# Side-chain swaps in a nanobody designed against FhaB

The binder covers a largely nonpolar surface of FhaB, an FHA domain-containing protein from the Terrabacteria group, where β-strands meet proline-rich loops. The binder is a 119-residue nanobody. All structures and binding effects described here come from computation, not experiment.

Target sequence: MDTSRGQIIVQLQGATVQTVDLTADSLTIGRVPDNGLVLPIPPVSRHHAELRLTAQGPVITDLGSTNGTYVGGVRLVAHQEFPLIPGIPVQIGPFVLTYSPT

Starting nanobody: QVKLQESGGGLVQPGGSLRLSCASSVPIFRAYITGWYRQAPGKQRELVAGIFSNGMTFYADSVKGRFTISRDDAKNTVFLQMNSLTTEDTAVYYCNALGDEGGEDRDYWGQGTQVTVSS

Predicted complex (target, then binder):
Amino acid sequence: MDTSRGQIIVQLQGATVQTVDLTADSLTIGRVPDNGLVLPIPPVSRHHAELRLTAQGPVITDLGSTNGTYVGGVRLVAHQEFPLIPGIPVQIGPFVLTYSPT
Amino acid sequence: QVKLQESGGGLVQPGGSLRLSCASSVPIFRAYITGWYRQAPGKQRELVAGIFSNGMTFYADSVKGRFTISRDDAKNTVFLQMNSLTTEDTAVYYCNALGDEGGEDRDYWGQGTQVTVSS
């Protein structure tokens, strides 16, 4: 039985366009449909980033994306895990993603 | 330059319907996202509905099941069908397109069309 461990709230221009429950240990993010969170526009790479739920909380990893993944305005180094803090925005293309624990 | 023009607003009784149109001066399908926002007096502009270039749609919770966004690429037009209107839907409705211009992402806004739901 999967139990939600929080949500990712996806916003565009300050408005919520999706909310994704975190029920698996990982969530891929990208333009193509095989991602767990699909952001289907050209500025987003096909397989852009991955969010993993660890014992210490969620982490996000940029998967070598063309336009980058930004946390709090700072571009992530590709393939390095970065911890997510609730309320600290993650930017992928024009989308702002926020982690909201239960 | 992209220019967006909304039409179809007006006065309607509760329970009624309106269909908004947004015409674009350039091919609208080149936009990554097109959609509708609304702003009531004294409130912040909020999302109503959007449609991605691949046809996937999204809606604010407050309008799901009542409003439908659609697109006619041959006419460079995006539509918002609004059914079962209530006074809470009274607002200025704005068309928005987010896309690429000259290698950078640009968003464009129309001037707005007033929708008033009143007895």
């Amino acid at each position: 039985m999967d139990t939600s461990r929080g949500q990712i709230i996806v916003q565009l221009q300050g408005a919520t366009v999706q909310t994704v429950d975190l029920t698996a240990d990982s969530l891929t993010i990208g333009r193509v449909p095989d991602n767990g969170l699909v952001l289907p526009i050209p500025p987003v790479s096909r397989h852009h980033a991955e969010l993993r739920l660890t014992a210490q909380g969620p982490v996000i990893t940029d998967l070598g994306s063309t336009n980058g993944t930004y946390v709090g305005g700072v571009r992530l180094v590709a393939h390095q895990e970065f911890p997510l803090i609730p309320g600290i925005p993650v930017q992928i293309g024009p989308f702002v993603l926020t982690y909201s624990p239960t | 330059q992209v220019k967006l023009q909304e039409s179809g607003g007006g006065l309607v009784q509760p329970g009624g319907s309106l269909r908004l149109s947004c015409a674009s001066s350039v091919p609208i399908f080149r936009a990554y996202i097109t959609g509708w926002y609304r702003q009531a007096p004294g409130k912040q502009r909020e999302l109503v509905a959007g449609i991605f270039s691949n046809g996937m749609t999204f809606y604010a919770d407050s309008v799901k099941g009542r409003f439908t966004i659609s697109r006619d690429d041959a006419k460079n037009t995006v539509f918002l069908q609004m059914n079962s209107l209530t006074t809470e839907d009274t607002a200025v409705y704005y068309c928005n397109a987010l896309g690429d211009e000259g290698g950078e992402d640009r968003d464009y806004w129309g001037q707005g069309t007033q929708v008033t739901v009143s007895s």

Numbering is sequential along each chain rather than by an antibody scheme. Initially, binder Y32 lies against the target's I41–P43 loop, while F52, N54 and M56 gather around target P40. Binder I33 reaches target L12 and I41, F58 meets target V17, and L98 meets target P94. Each step modifies the running best and replaces it only if the prediction improves.

## 1. Positions 31, 33 and 107

Swapping in A31L, I33V and D107N is predicted to be harmless, with no clear gain. Position 31 in CDR1 makes no lasting contact with either side chain. The shorter V33 keeps target L12 but loses I41, while N107 in CDR3 turns a glancing contact with target Q13 into a hydrogen bond. These small changes may offset each other. The starting design remains the running best.

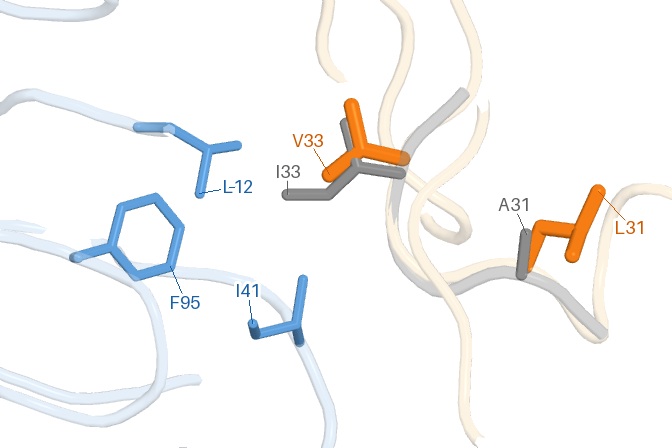
I33V and A31L near target L12, I41 and F95, with old side chains gray, new ones orange and target residues blue. Here and below, any dashes link polar atoms that lie close in one sampled model; the text goes by what most predictions agree on, which may be fewer bonds.

## 2. Positions 32 and 33

The pair Y32M and I33V is predicted to be severely damaging, and the variant cannot be placed reliably on the target. Because V33 was tolerated in step 1, suspicion falls on M32. A flexible methionine may be a poor substitute for a flat ring against target I41, P42 and P43.

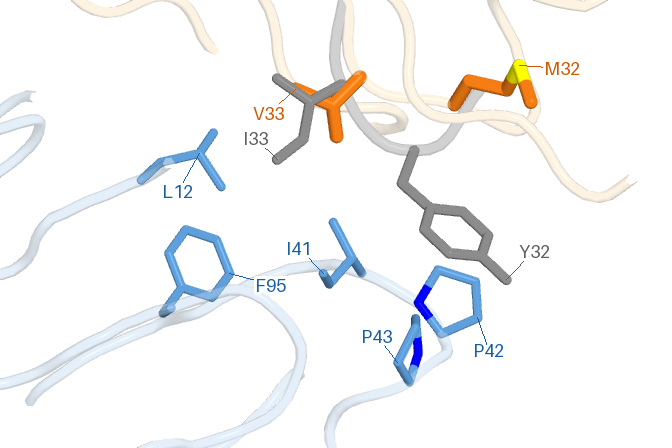
Y32M and I33V, overlaid on the earlier pose, near target L12, I41, P42 and P43.

## 3. Positions 32, 54 and 105

With Y32W, N54V and D105M, the nanobody is predicted to bind more tightly and becomes the running best. W32 offers a broader ring to the same target loop, and V54 replaces a polar amide beside target P40. In CDR3, D105 only grazed target P43, whereas M105 rests against P94. Each swap plausibly suits these nonpolar prolines, but their contributions cannot be separated.

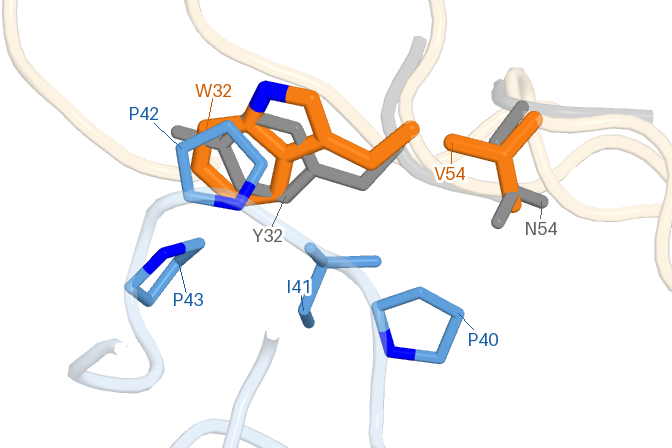
Y32W and N54V beside target P40, I41, P42 and P43.

## 4. Positions 31 and 58

The combination of A31I and F58Y is computed to be favorable, and both swaps are carried forward. I31 still has no stable contact, and Y58 in CDR2 meets target V17 just as phenylalanine did. The contacts do not explain the gain.

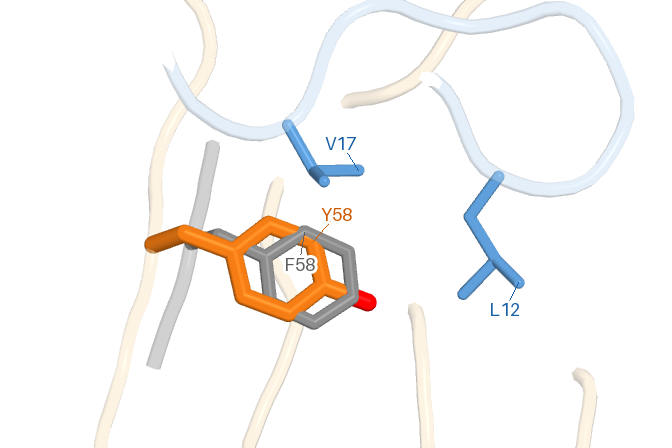
F58Y near target L12 and V17.

## 5. Positions 32, 58 and 98

The variant carrying W32F, Y58K and L98V comes out far behind in the prediction. F32 and V98 keep their target partners with smaller side chains, but K58 leaves target V17 to hydrogen-bond with Q18. Elsewhere, binder V54 loses target P40, and framework Y37 trades its hydrogen bond to target Q13 for packing against Q13 and A15. Binder N96 also settles against Q13. Reduced nonpolar coverage is a plausible cause.

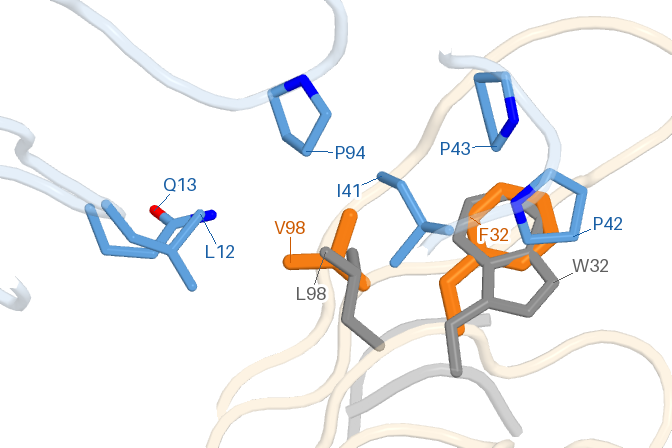
W32F and L98V near target I41, P42, P43 and P94.

## 6. Positions 32, 33 and 58

Together, W32Y, I33Y and Y58F are predicted to be very harmful. Y32 and F58 restore starting residues and retain their contacts, while Y33 touches target L12 but not I41. Binder F52 and L98 now also reach L12, and Y37 loses its hydrogen bond to target Q13. The bulky Y33 may disturb the fit, although the reversions could also undo earlier gains.

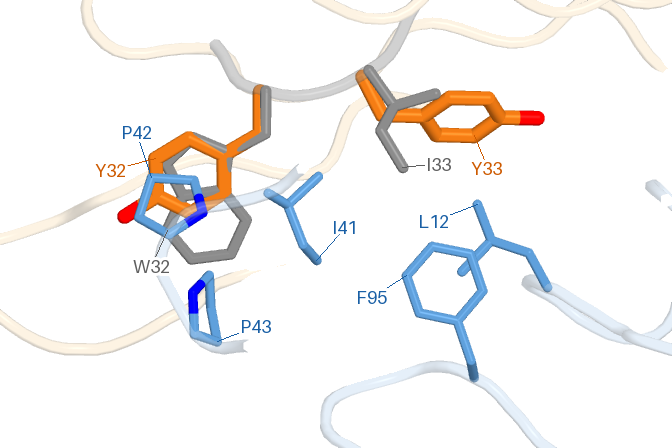
W32Y and I33Y near target L12, I41, P42 and P43.

## 7. Positions 52 and 98

With F52L and L98F, the nanobody is predicted to bind much more weakly. F52 in CDR2 spans target P40, I41 and F95, whereas leucine no longer reaches F95. F98 loses target P94 and finds no lasting partner. Binder Y58 gains target L12, which apparently cannot compensate.

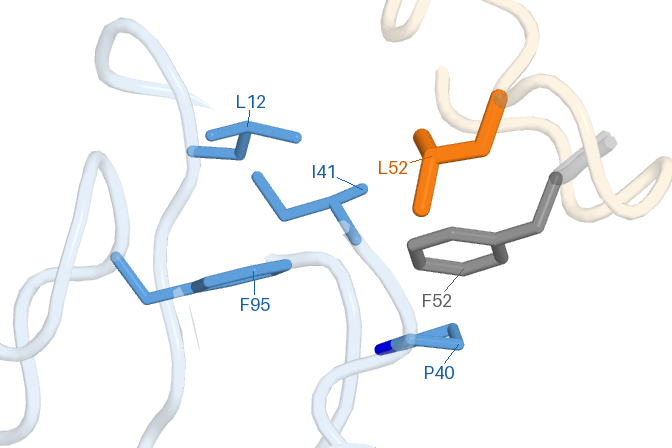
F52L near target P40, I41 and F95.

## 8. Positions 32, 33 and 58

Introducing W32N, I33E and Y58K is computed to be highly unfavorable, and no dependable binding arrangement emerges. The swaps put polar or charged groups where the binder covered target L12, V17 and I41–P43. Burying such groups without partners is generally costly, which may explain the result.

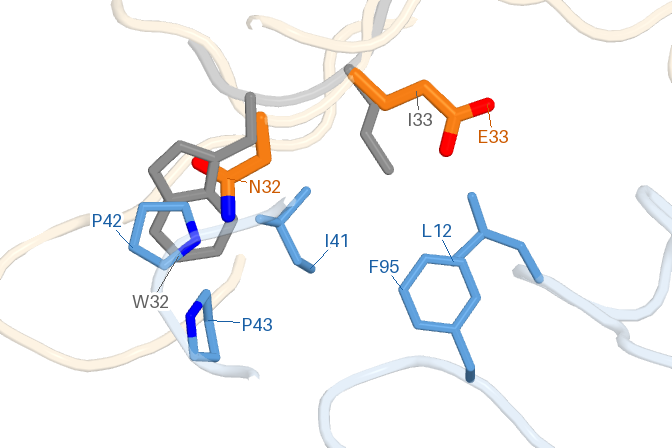
W32N and I33E, overlaid on the earlier pose, near target L12, I41, P42 and P43.

## 9. Positions 52 and 96

F52T combined with N96W is predicted to be strongly damaging, leaving the binder's position uncertain. Threonine is probably too small and polar to cover target P40, I41 and F95. Tryptophan also adds considerable bulk in CDR3, where N96 only brushed target Q13, so either swap could be responsible.

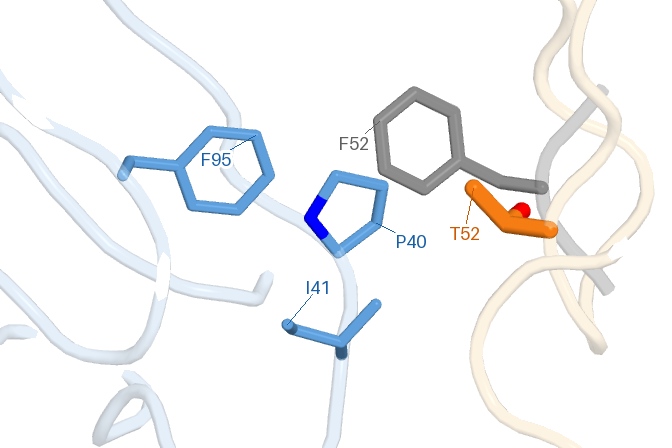
F52T near target P40, I41 and F95.

## 10. Positions 52 and 98

The F52I and L98I variant falls far behind in the prediction and has no trustworthy placement. Both side chains stay nonpolar but now branch next to the backbone. The result suggests that shape matters as well as hydrophobicity against target F95, P94 or both.

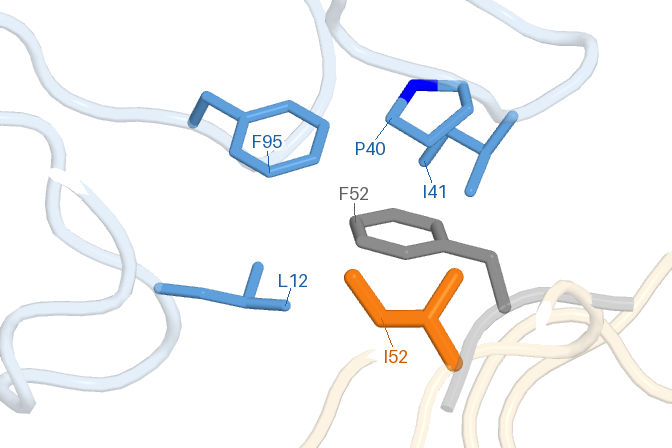
F52I near target L12, P40, I41 and F95.

## 11. Positions 58, 98 and 107

The swaps Y58L, L98F and D107Y are predicted to be very harmful as a set. L58 keeps target V17, F98 adds target I41 to P94, and Y107 lies against target Q13. Binder Y37 gains target A15, and binder W109 gains Q13. However, Y37 loses its hydrogen bond to Q13, and binder M105 leaves P94. The added rings may rearrange CDR3 without improving its fit.

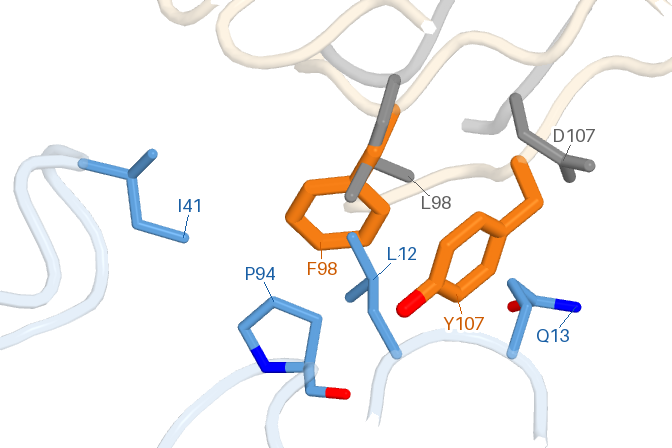
L98F and D107Y near target L12, Q13, I41 and P94.

## 12. Position 98

L98F alone is computed to be unfavorable, though less so than the combinations in steps 7 and 11. The ring keeps target P94 and adds L12 and Q13, while binder D107 gains a hydrogen bond to Q13. These extra contacts do not account for the decline. Leucine may simply fit the space with less strain.

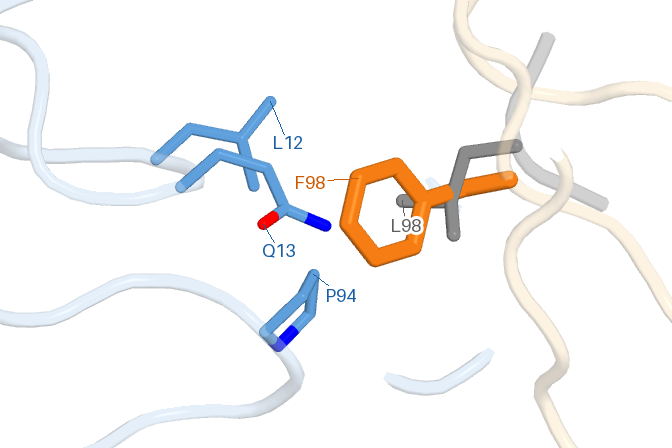
L98F near target L12, Q13 and P94.

## 13. Positions 52 and 107

With F52I and D107A, the nanobody is predicted to bind far more weakly, and its orientation is unresolved. D107 had only marginal contact with target Q13. Losing the ring against target P40, I41 and F95 is therefore the likelier cause, consistent with step 10.

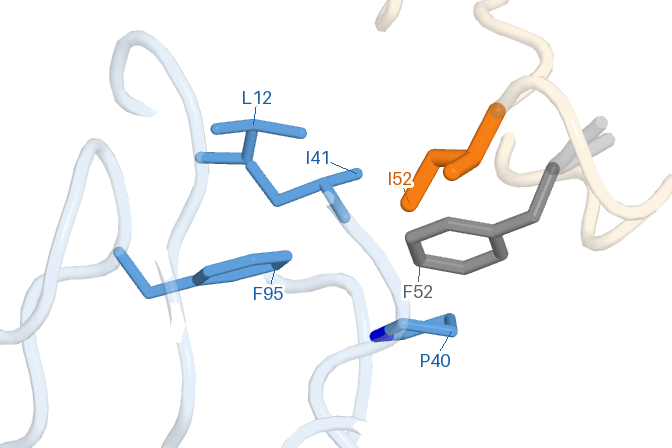
F52I beside target P40, I41 and F95.

## 14. Positions 52 and 96

Pairing F52V with N96P is predicted to be severely damaging and yields no credible complex. Valine probably leaves a gap beside target F95. Proline, placed at the base of CDR3 near target Q13, may also distort the binder's backbone.

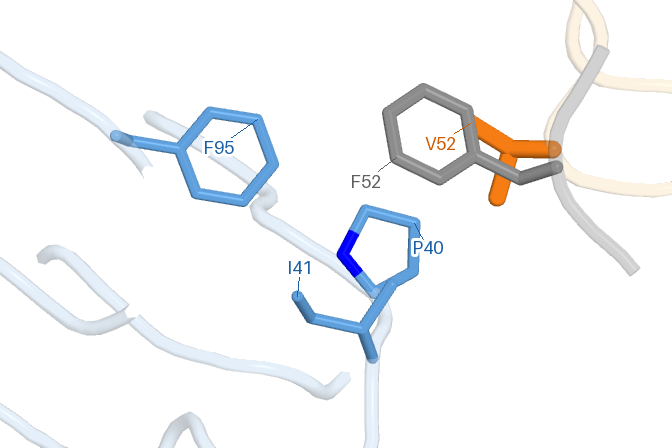
F52V, overlaid on the earlier pose, near target P40, I41 and F95.

## 15. Positions 52, 54 and 107

The variant with F52L, V54I and D107S comes out far behind in the prediction, with no well-defined docking. I54 adds a little bulk beside target P40, and S107 removes a charge near target Q13. The missing ring at 52 is the main suspect, since every variant lacking it so far fares badly.

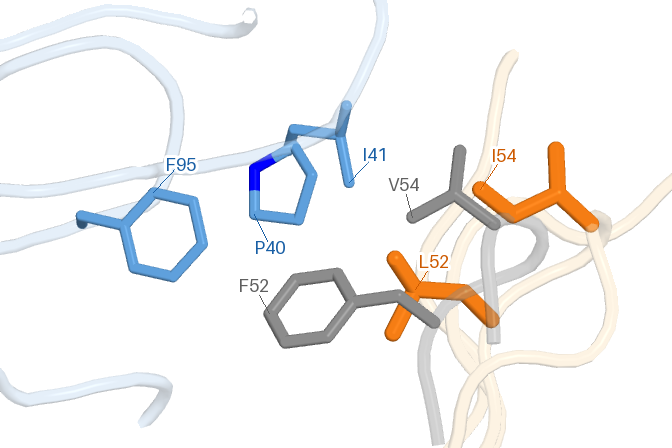
F52L and V54I near target P40, I41 and F95.

## 16. Position 58

Y58I alone is predicted to be advantageous and becomes the running best. Isoleucine keeps the contact with target V17, so a ring appears unnecessary here. Binder Y37 exchanges its hydrogen bond for packing against target Q13 and A15, binder N96 closes on Q13, and binder I33 loses target I41. The compact side chain may seat better against the strand. Similar Y37 and N96 shifts occur in step 5, so those alone do not ensure a gain.

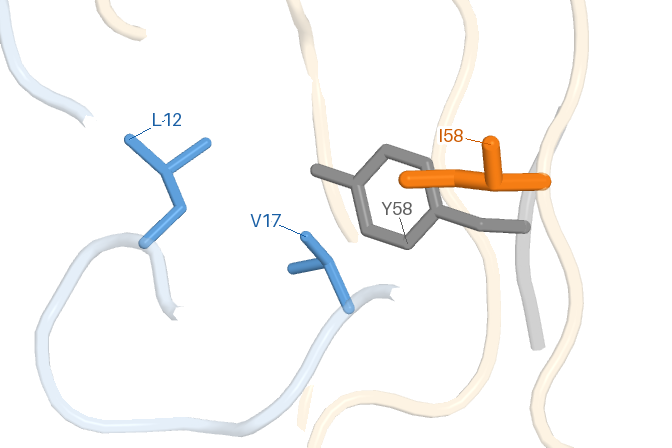
Y58I near target L12 and V17.

## 17. Positions 32, 56 and 105

The set W32V, M56F and M105Y is computed to be highly unfavorable, and the binding mode becomes uncertain. Valine removes the broad ring from target I41–P43. Rigid rings also replace adaptable methionines at binder 56, beside target V38 and P40, and at binder 105, beside target P94. Lost coverage and crowding could both contribute.

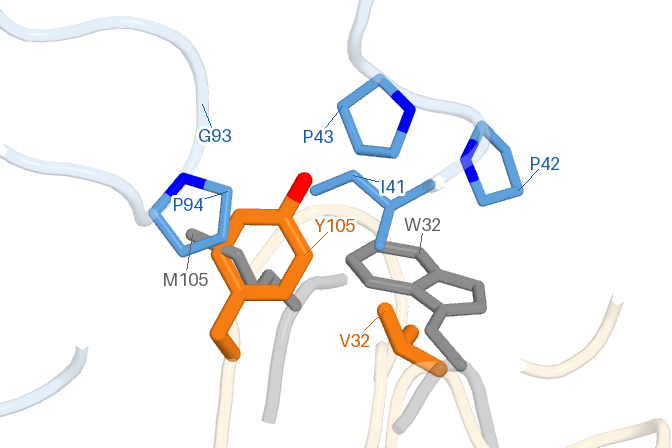
W32V and M105Y near target I41, P42, P43 and P94.

## The final design

The overall best is the step 16 design, which carries A31I, Y32W, N54V, F58I and D105M. It is predicted to bind much more tightly than the start, and its interface is modelled with confidence.

Final nanobody: QVKLQESGGGLVQPGGSLRLSCASSVPIFRIWITGWYRQAPGKQRELVAGIFSVGMTIYADSVKGRFTISRDDAKNTVFLQMNSLTTEDTAVYYCNALGDEGGEMRDYWGQGTQVTVSS

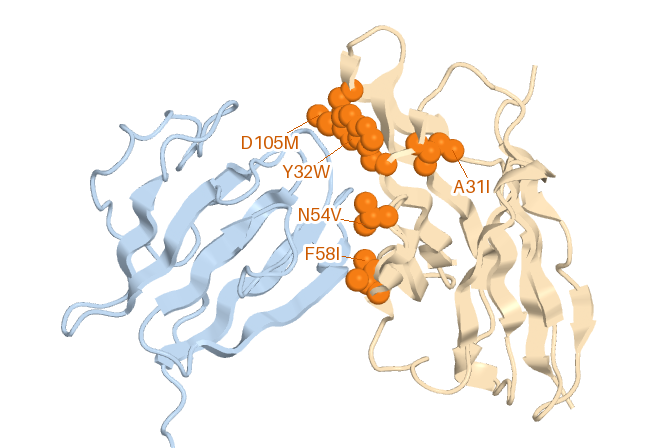
The final complex, with the target pale blue, the binder pale orange and side chains that differ from the start as orange spheres.

## What the target wants from a binder

The predictions favor closely fitted nonpolar side chains. They favor aromatic rings at two binder positions: W32 over target I41–P43, and F52 against target P40, I41 and F95. Every variant lacking a ring at either position fares much worse, although each also carries other swaps.

Single swaps support isoleucine over tyrosine at binder 58, against target V17, and leucine over phenylalanine at binder 98, against target L12 and P94. The best design also places binder I33 on target L12, V54 and M56 around target P40, and M105 on target P94. Binder L47 adds to the cover on target V17, while Y37, N96 and W109 surround target Q13.

The predictions argue against shrinking the rings at 32 and 52, putting charges at 33 or 58, or adding bulk at 33 or 98. Extra contacts or hydrogen bonds around target Q13 do not reliably improve predicted binding.